# Shaping a nanobody interface with a Stenotrophomonas acyltransferase

The starting design was a 124-residue nanobody modelled against UDP-N-acetylglucosamine acyltransferase from Stenotrophomonas. The target sequence may represent just one domain of the protein.

Target: MKKFLFAAIIAASLVGCTTNPPLNFSVPNVGVSSKKIDGELKSLTVTLARPDEAKGKIPAQAQHEVPQMWQNALTEALNKMAVFRDDAPVKLSLSVKILAIDIPSFGASMTTKTIARYELIDRATGSIVYTQDVSASGEVPFNYAFAGVIRARESISRSAQNNIAQFLQALETVDISKPMFPNKQEAP

Starting nanobody: QVQLVESGGSLVQPGGSLRLSCAASGRTSNINTMGWFRQAPGKEREFVAAISLSDGVTNYADSAKGRFTLSRDNTKNTVYLQMNSLKPDDTAVYYCAAADSTYRGGVLTEKHYWGQGTQVTVSS

The predicted pose of the binder on its target:
């Protein structure tokens, strides 16, 4: 029979199945922005929506890892993008609220949809100077993996990556001295 | 619980053909993928072919493309692997595999099922 599987089965049968495949929200190919927002980012916080705020499903398991992973990926991307100034007089907070993580029905191709609210807040006044609900999806084709759970988890990662990437693209046109609704806003 | 039963493994000459079958029984409603893996002596198990049970989409390993065809009985949870132009390098134990993936309370759960294997030997 399968030699490595027998050894793995003996160990796995005593401790339960498994490690879940790791999620990865890191956005690929983020370059330095040619534009600057005339504000300094002082804090970044990602949270899950409360049930009365949600715009879709939020799996219970998400509470353990997803906000921190989203925050880490977004921080990494914003550092690479360098879109905020280091010494601007306007000090900003970025608040992100995850409103939905709609995990797919299992099939050959799997798609996760995410909705997140991104808000830039002027720390001196408490005013929201930018707000956008970003909807994004991540699709994983059948040839990605045999197991549907692996495809589904990858679709979560791709959706989060695409959600963050859409926000980064919107930041390229943000002017905190003008109306806050960007011209390019949402994935389908 | 799901049980997978393979059949059709045999000794065949190079250039010959075989058809493998795998029947799934038990609680099969959450199985979304079925397929075949193989393991030659002293080698790691390798992917051969898979089919999505919901829409019939297939995927083949490079070693199988053009020679093997995976199909499904549309009224039963049975899959078939038609193997043509067999080569000595195709000699292996062939395992049927199924993936059962569900959501429970927002938690992704994963179960894999394997058959006992069927021996395919390609030798002159």
């Amino acid at each position: 029979m399968k030699k490595f599987l027998f050894a793995a089965i003996i160990a796995a049968s005593l401790v339960g199945c498994t490690t879940n495949p790791p999620l990865n929200f890191s956005v690929p190919n983020v370059g330095v922005s040619s534009k600057k927002i005339d504000g300094e980012l002082k804090s970044l916080t990602v949270t899950l929506a409360r049930p009365d705020e949600a715009k879709g499903k939020i799996p219970a398991q998400a509470q353990h890892e997803v906000p921190q992973m989203w925050q880490n990926a977004l921080t990494e991307a914003l550092n690479k993008m360098a879109v905020f100034r280091d010494d601007a007089p306007v000090k900003l907070s970025l608040s992100v609220k995850i409103l939905a993580i709609d995990i797919p029905s299992f099939g050959a191709s799997m798609t996760t949809k995410t909705i997140a609210r991104y808000e830039l807040i002027d720390r001196a006044t408490g005013s929201i100077v930018y707000t956008q609900d970003v909807s994004a999806s991540g699709e994983v084709p059948f040839n990605y993996a045999f197991a549907g759970v692996i495809r589904a988890r990858e679709s979560i990662s791709r959706s989060a990556q695409n959600n963050i990437a859409q926000f980064l693209q919107a930041l390229e046109t943000v002017d905190i001295s003008k109306p806050m609704f960007p011209n390019k806003q949402e994935a389908p | 619980q799901v049980q997978l039963v393979e059949s059709g493994g045999s000794l065949v000459q190079p250039g010959g053909s075989l058809r493998l079958s795998c029947a799934a029984s038990g609680r099969t409603s959450n199985i979304n993928t079925m397929g075949w893996f193989r393991q030659a002596p002293g080698k790691e198990r390798e992917f051969v072919a898979a089919i999505s049970l919901s829409d019939g989409v297939t995927n083949y390993a490079d070693s199988a493309k053009g020679r093997f065809t995976l199909s499904r009985d549309n009224t039963k949870n049975t899959v078939y692997l038609q193997m043509n132009s067999l080569k000595p390098d195709d000699t292996a134990v062939y395992y049927c595999a199924a993936a059962d993936s569900t959501y429970r309370g927002g938690v992704l759960t994963e179960k894999h099922y394997w058959g006992q294997g069927t021996q395919v030997t390609v030798s002159s």

The nanobody sat across two neighbouring target patches. Its T33, F37, A50, A97 and A99 surrounded target F146, while T33 and much of CDR2 met target F142. At the other patch, a loop running from target I103 to A108, the nanobody's N32, S101 and L108 gathered around target F106. CDR3 also reached target Q61 and V149, both in helices.

All structures and binding outcomes here came from computation, and none was measured. Residues are numbered sequentially along each chain, without an antibody numbering scheme. Each variant was made from, and compared with, the best design up to that point, called the working design.

## CDR3 beside the target's F146–V149 stretch

The first mutation, L108Y, replaced a CDR3 leucine that lay against target F106 and V149. The variant ranked far worse. It could not be placed reliably on the target, so no contacts explained the loss, though the larger ring may have been hard to accommodate in this version of CDR3.

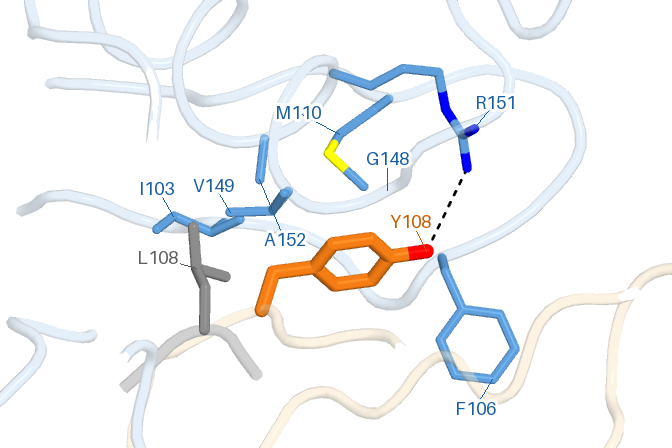
L108Y is shown near target F106, V149 and A152, with the old side chain gray, the new one orange and target residues blue. The close-ups each come from a single predicted structure, whose polar contacts are dashed; the text goes by what most predictions agree on, which may be fewer bonds.

Further along CDR3, H112Y changed a histidine that only grazed target A147. Predicted affinity was higher, and this became the working design. The tyrosine rested against A147, and the nanobody shifted: its D55 gained a hydrogen bond to the backbone of target A108 and its L108 reached target G148, while V57 left target F142. The larger, more hydrophobic ring probably filled this edge of the interface better.

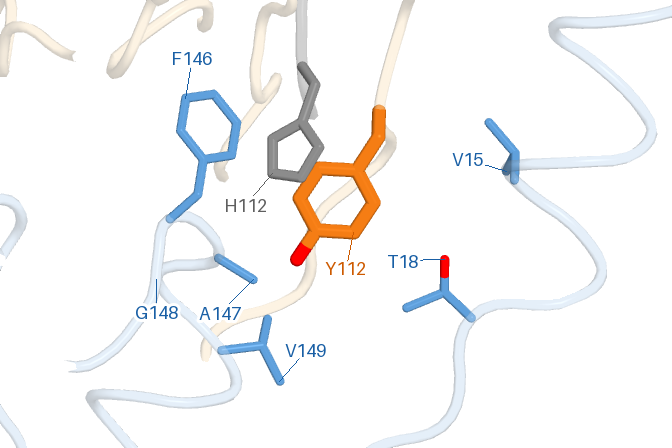
H112Y is shown with target F146, A147 and G148.

## The surface facing target F142 and F146

G35S added a small side chain at a CDR1 glycine in marginal contact with target F146. By the model, this variant was far less likely to bind. No dependable pose emerged. One possible reason is that the target's ring needed the space that glycine left open.

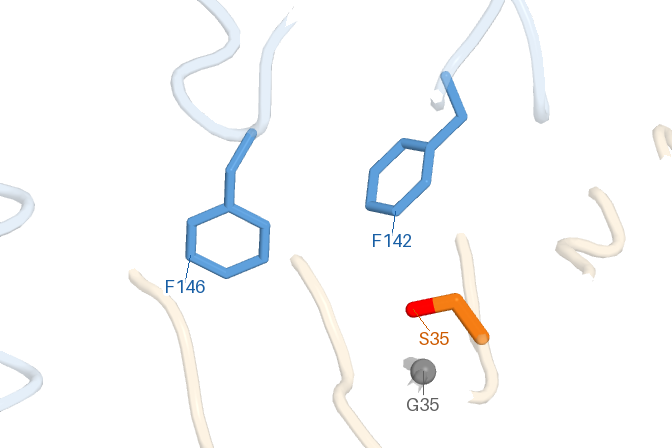
G35S is shown beside target F142 and F146.

In CDR3, A99T replaced an alanine that, in the working design, only brushed target F146. The ranking hardly moved, and alanine was kept. Threonine made fuller contact with the ring, but the cost of burying its hydroxyl may have offset the gain.

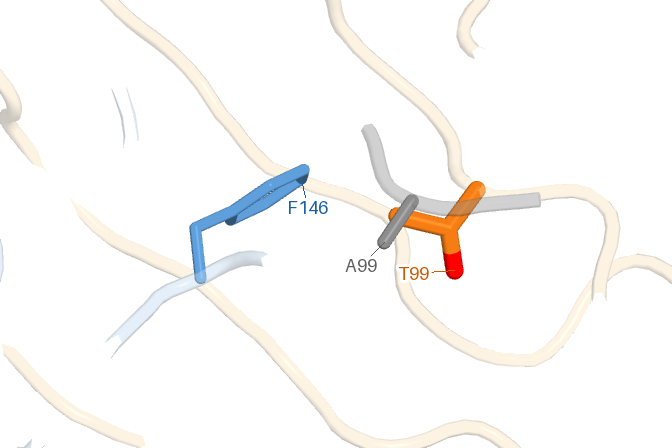
A99T is shown next to target F146.

T33Y put an aromatic ring at a CDR1 position that touched target F142 and F146. Predicted affinity was about the same, so threonine stayed. The tyrosine kept both contacts, reached target A147 and hydrogen-bonded to the backbone of target F146 and G148. The pose also shifted, adding some contacts elsewhere but breaking those of nanobody S52 and D55 with target A108. Gains and losses apparently cancelled.

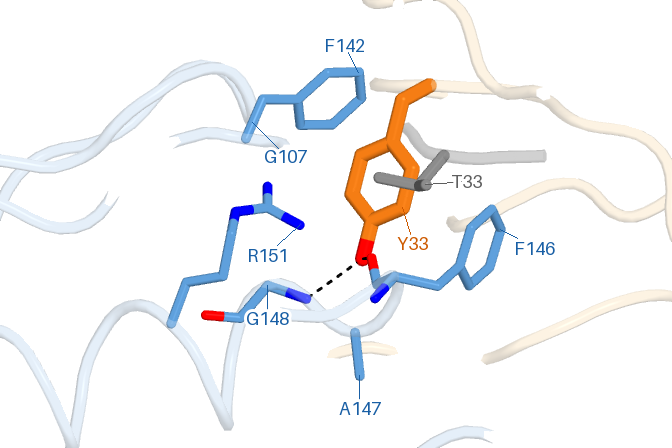
T33Y is shown among target F142, F146, A147 and G148.

The CDR2 mutation V57S exchanged a valine lying against target A108 for a smaller, polar residue. This variant was predicted to bind far more weakly. Serine found no lasting partner, and in the shifted pose nanobody S52 and D55 also lost target A108. The valine's nonpolar bulk may have helped seat this whole part of CDR2.

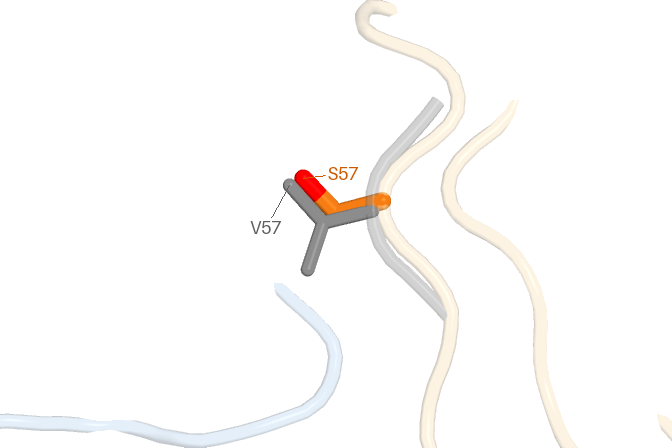
V57S is shown with the old binder laid onto the new pose and no target residue close enough to draw.

## Along the CDR3 loop

R104F/T109V/E110D/Y112F changed four CDR3 residues together. R104 had skimmed target Q61, T109 had skimmed target V149, and Y112 had rested on target A147. E110 had lain against target G148 and V149 and hydrogen-bonded to their backbone. The combination ranked worse. In a shifted pose, F104 had no stable contact, V109 stayed marginal, F112 met target F146, and D110 touched V149 without the hydrogen bonds. Aspartate may have been too short to make them, although no single mutation could be blamed.

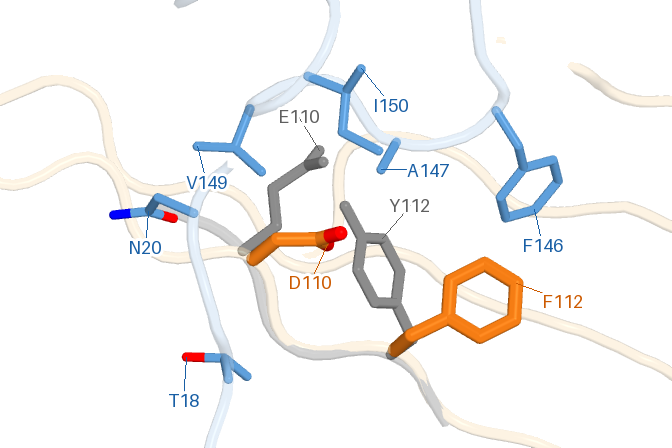
E110D and Y112F are shown near target F146, A147 and V149, with the old binder laid onto the new pose.

G105Y placed a large ring at a CDR3 glycine that lightly touched target P59, A60 and Q61. The variant was about as likely to bind, by the model, and was not carried forward. Even tyrosine only grazed P59 and Q61, suggesting that this rim offered little surface to bury.

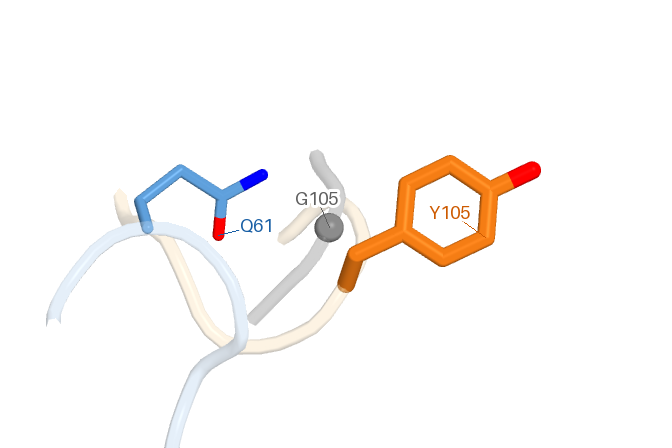
G105Y is shown with target Q61.

## CDR1, CDR2 and the base of CDR3

A50L enlarged a CDR2 alanine in contact with both target F142 and F146. Predicted affinity was far lower. Leucine still touched both rings, but the nanobody moved, bringing its Y112 onto target F146 and its W114 onto target F4. The extra bulk probably pushed it out of a close fit, and the added contacts did not compensate.

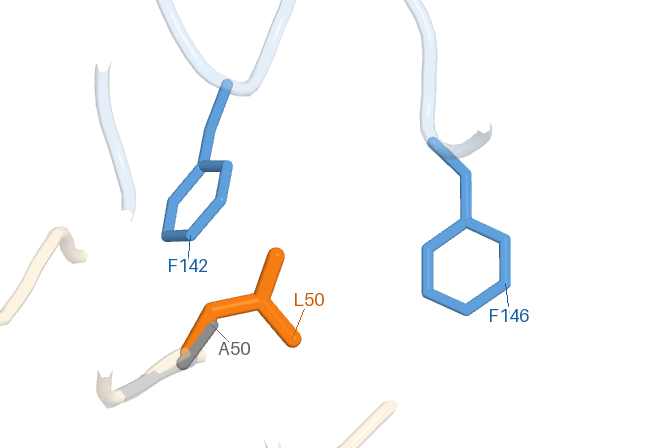
A50L is shown against target F142 and F146, with the old binder laid onto the new pose.

N32Y/S54D/D55S/T102V spanned all three CDRs. N32 had lain against target F106, S54 and T102 had brushed it, and D55 had hydrogen-bonded to the backbone of target A108. The variant was predicted to bind more weakly. Y32 kept F106 and gained a hydrogen bond to the backbone of target G148, but D54 stayed peripheral, S55 lost the bond to A108 and V102 had no steady partner. As the pose shifted, nanobody Y103 also lost much of its hold on the target loop. Those losses may have outweighed the new bond, though the four effects could not be separated.

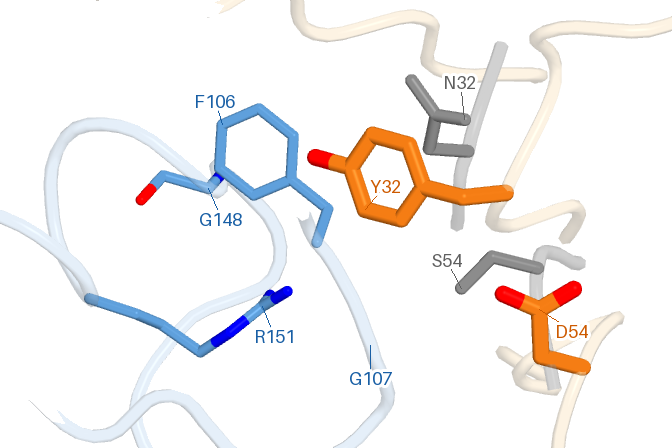
N32Y and S54D are shown with target F106, G107, G148 and R151.

At the base of CDR3, A97M lengthened an alanine that sat against target F146. It ranked far worse, and the model found no convincing placement. There was probably too little room for methionine beside the target's ring.

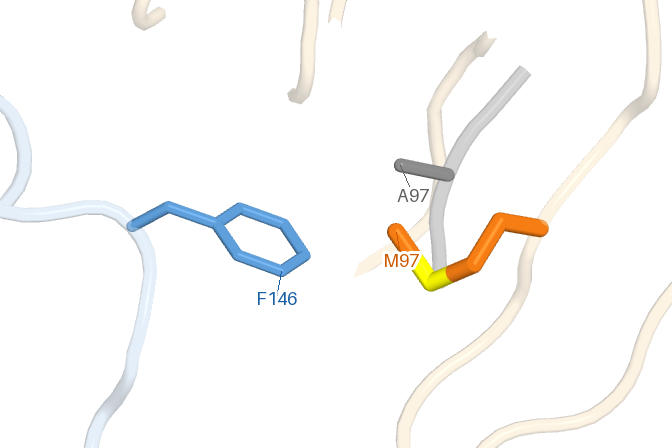
A97M is shown beside target F146.

## CDR3 and the target's F106 loop

Y103L replaced a CDR3 tyrosine that contacted target I103, S105 and F106 and hydrogen-bonded to the backbone of target P104. Predicted affinity was essentially unchanged, and tyrosine remained. Leucine held only S105 and F106, while elsewhere nanobody V57 regained target F142, and Y112 and W114 reached target V15. The ring and its hydrogen bond therefore seemed replaceable.

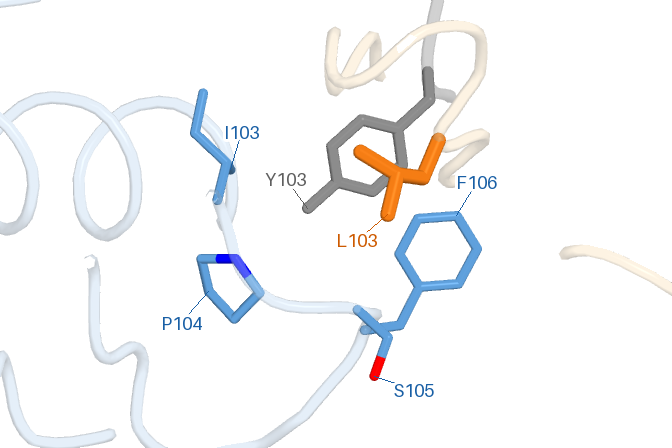
Nanobody Y103L is shown along target I103, P104, S105 and F106.

S29F/R104K/L108Y/Y112I combined one CDR1 mutation with three in CDR3. S29 had no regular contact, R104 skimmed target Q61, L108 lay against target F106, G148 and V149, and Y112 rested on target A147. This variant was predicted to bind more tightly and became the working design.

Neither F29 nor K104 engaged the target steadily. Y108 fitted against target I103, V149 and A152 and hydrogen-bonded to the backbone of target P104, which nanobody Y103 no longer did. I112 met target F146. Positions 108 and 112 were thus plausible contributors, though the gain belonged to the set. Since L108Y alone had ranked far worse in the starting design, its effect appeared to depend on the residues around it.

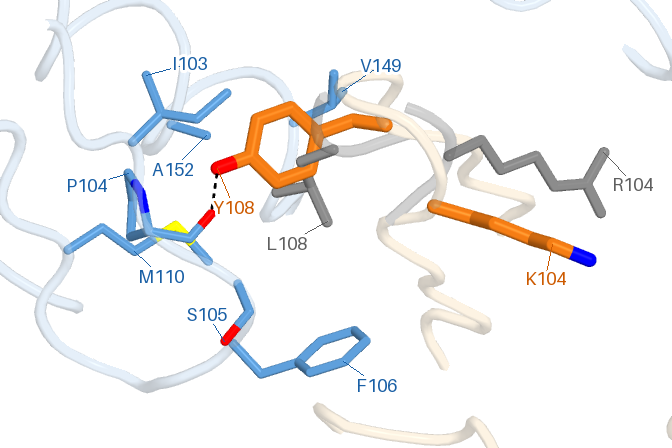
L108Y and R104K are shown with target I103, P104, F106, V149 and A152.

## Around target N143 and F146

N59D introduced a negative charge at a CDR2 asparagine touching target F142 and N143. The variant ranked about the same and was set aside. Aspartate preserved both contacts and formed a salt bridge with target K3. Such a pair may bring little net benefit, because both charges must give up favourable interactions with water.

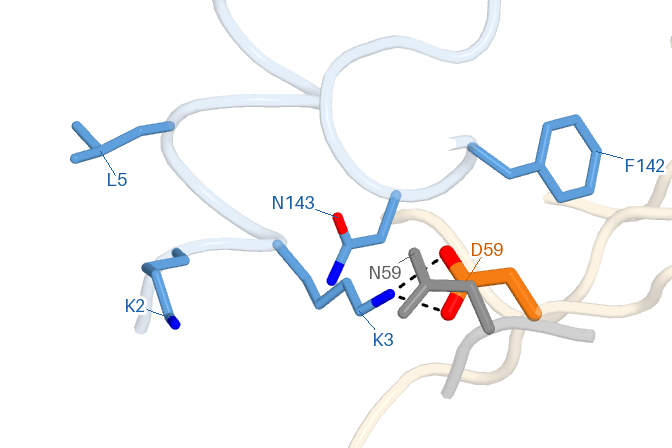
N59D is shown near target K3, F142 and N143.

I112T altered the CDR3 isoleucine now lying against target F146. Binding became less likely, by the model. Threonine only grazed the ring, and nanobody E110 lost its packing against target G148. This single change suggested that position 112 needed enough hydrophobic bulk to reach the target.

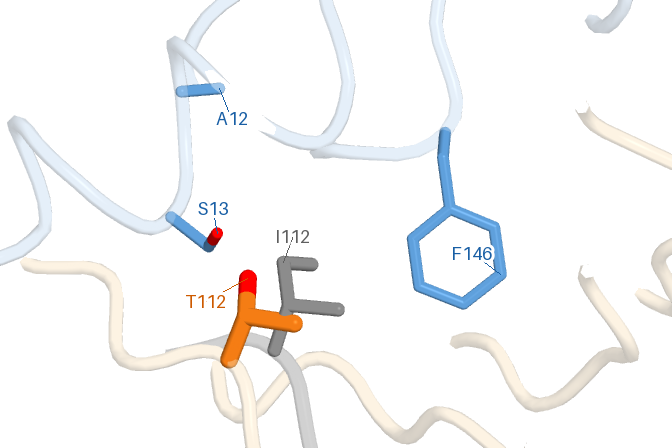
I112T is shown with target A12, S13 and F146.

A97W exchanged the CDR3 alanine next to target F146 for tryptophan. Predicted affinity fell sharply, and no reliable pose was found. Together with the methionine result, this pointed to a tight space that could not take a large side chain, even a hydrophobic one.

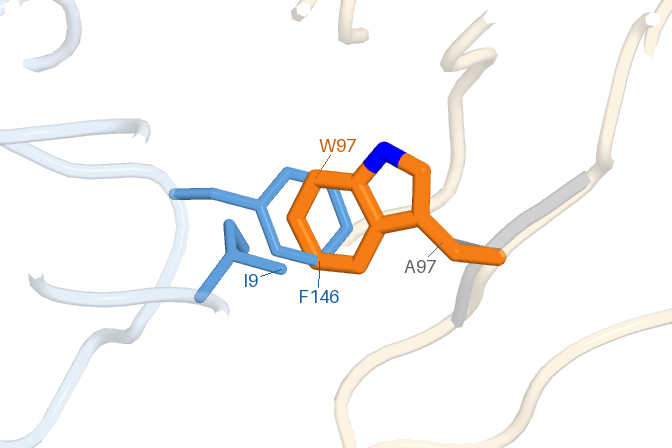
A97W is shown near target I9 and F146, with the variant laid onto the earlier design's pose.

## CDR3 near target S105, F106 and V149

Y103I replaced the CDR3 tyrosine, which by now touched target I103 and S105 without its former hydrogen bond. The variant ranked better and became the working design. Isoleucine settled against target S105 and F106, and nanobody S52 gained a hydrogen bond to the backbone of target A108. A compact, branched side chain may have suited the loop once nanobody Y108 was bonded to target P104. Leucine had made the same direct contacts with no gain, but in an earlier design, so either shape or context could explain the difference.

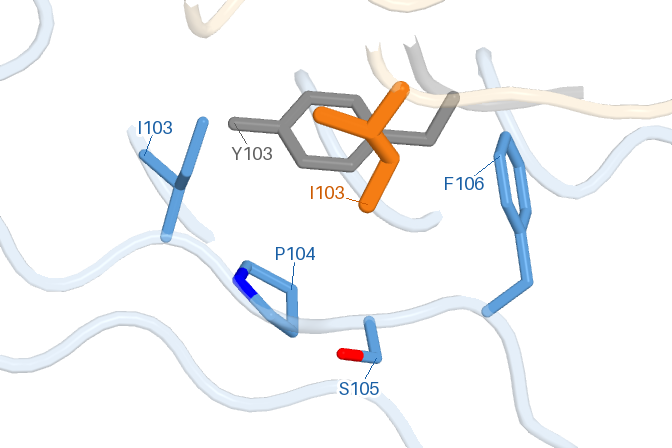
Nanobody Y103I is shown along target I103, P104, S105 and F106.

T109M lengthened a CDR3 threonine at the fringe of target F106 and V149. Predicted affinity stayed about level, and threonine was retained. Methionine made only glancing contact with target T18 and F106, probably burying too little surface to matter.

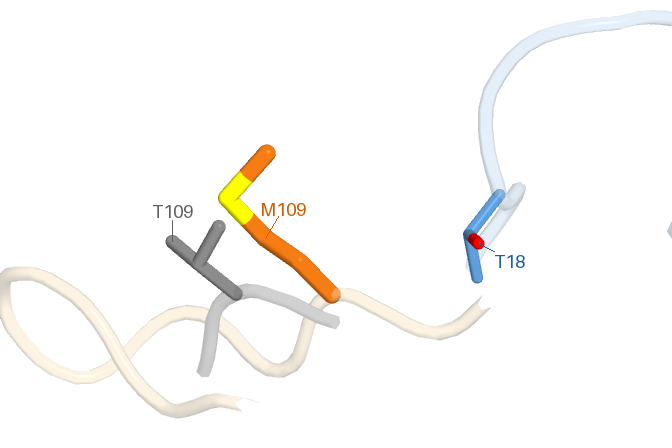
T109M is shown beside target T18.

## The whole interface

The best design overall carried S29F/Y103I/R104K/L108Y/H112I, with position 112 having passed through tyrosine. It ranked far better than the starting design, and its interface was predicted with confidence.

Final nanobody: QVQLVESGGSLVQPGGSLRLSCAASGRTFNINTMGWFRQAPGKEREFVAAISLSDGVTNYADSAKGRFTLSRDNTKNTVYLQMNSLKPDDTAVYYCAAADSTIKGGVYTEKIYWGQGTQVTVSS

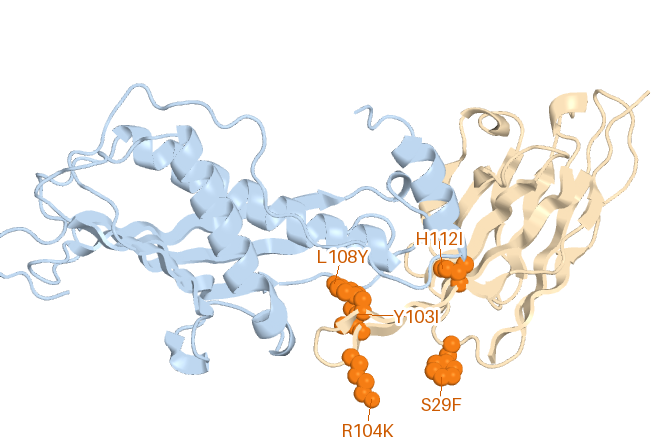
The final complex is shown with the target pale blue, the nanobody pale orange and the side chains that differ from the start as orange spheres.

## What this target wants from a binder

The predictions favoured a close-fitting pocket for target F146, lined by nanobody T33, F37, A50, A97 and I112. Small residues suited positions 35, 50 and 97, where every enlargement tried ranked far worse. Position 112 did better with hydrophobic isoleucine than with threonine.

At the target's F106 loop, the favoured design combined N32 and S101 with a branched, nonpolar isoleucine at nanobody position 103. Its Y108 bridged that loop and the helix bearing target V149, but this tyrosine was favoured only alongside other mutations.

The hydrogen bonds of the favoured design went to the target's backbone: S52 and D55 to target A108, Y108 to target P104, and E110 to target G148 and V149. The predictions supported keeping nonpolar V57 beside target A108. They less firmly supported keeping D55 and E110, which were changed only in groups.

The main things to avoid were crowding target F146 and putting small polar residues at nanobody positions 57 or 112. Larger side chains at rim positions 105 and 109, a salt bridge from position 59 and extra hydrogen bonds from position 33 brought no clear predicted gain.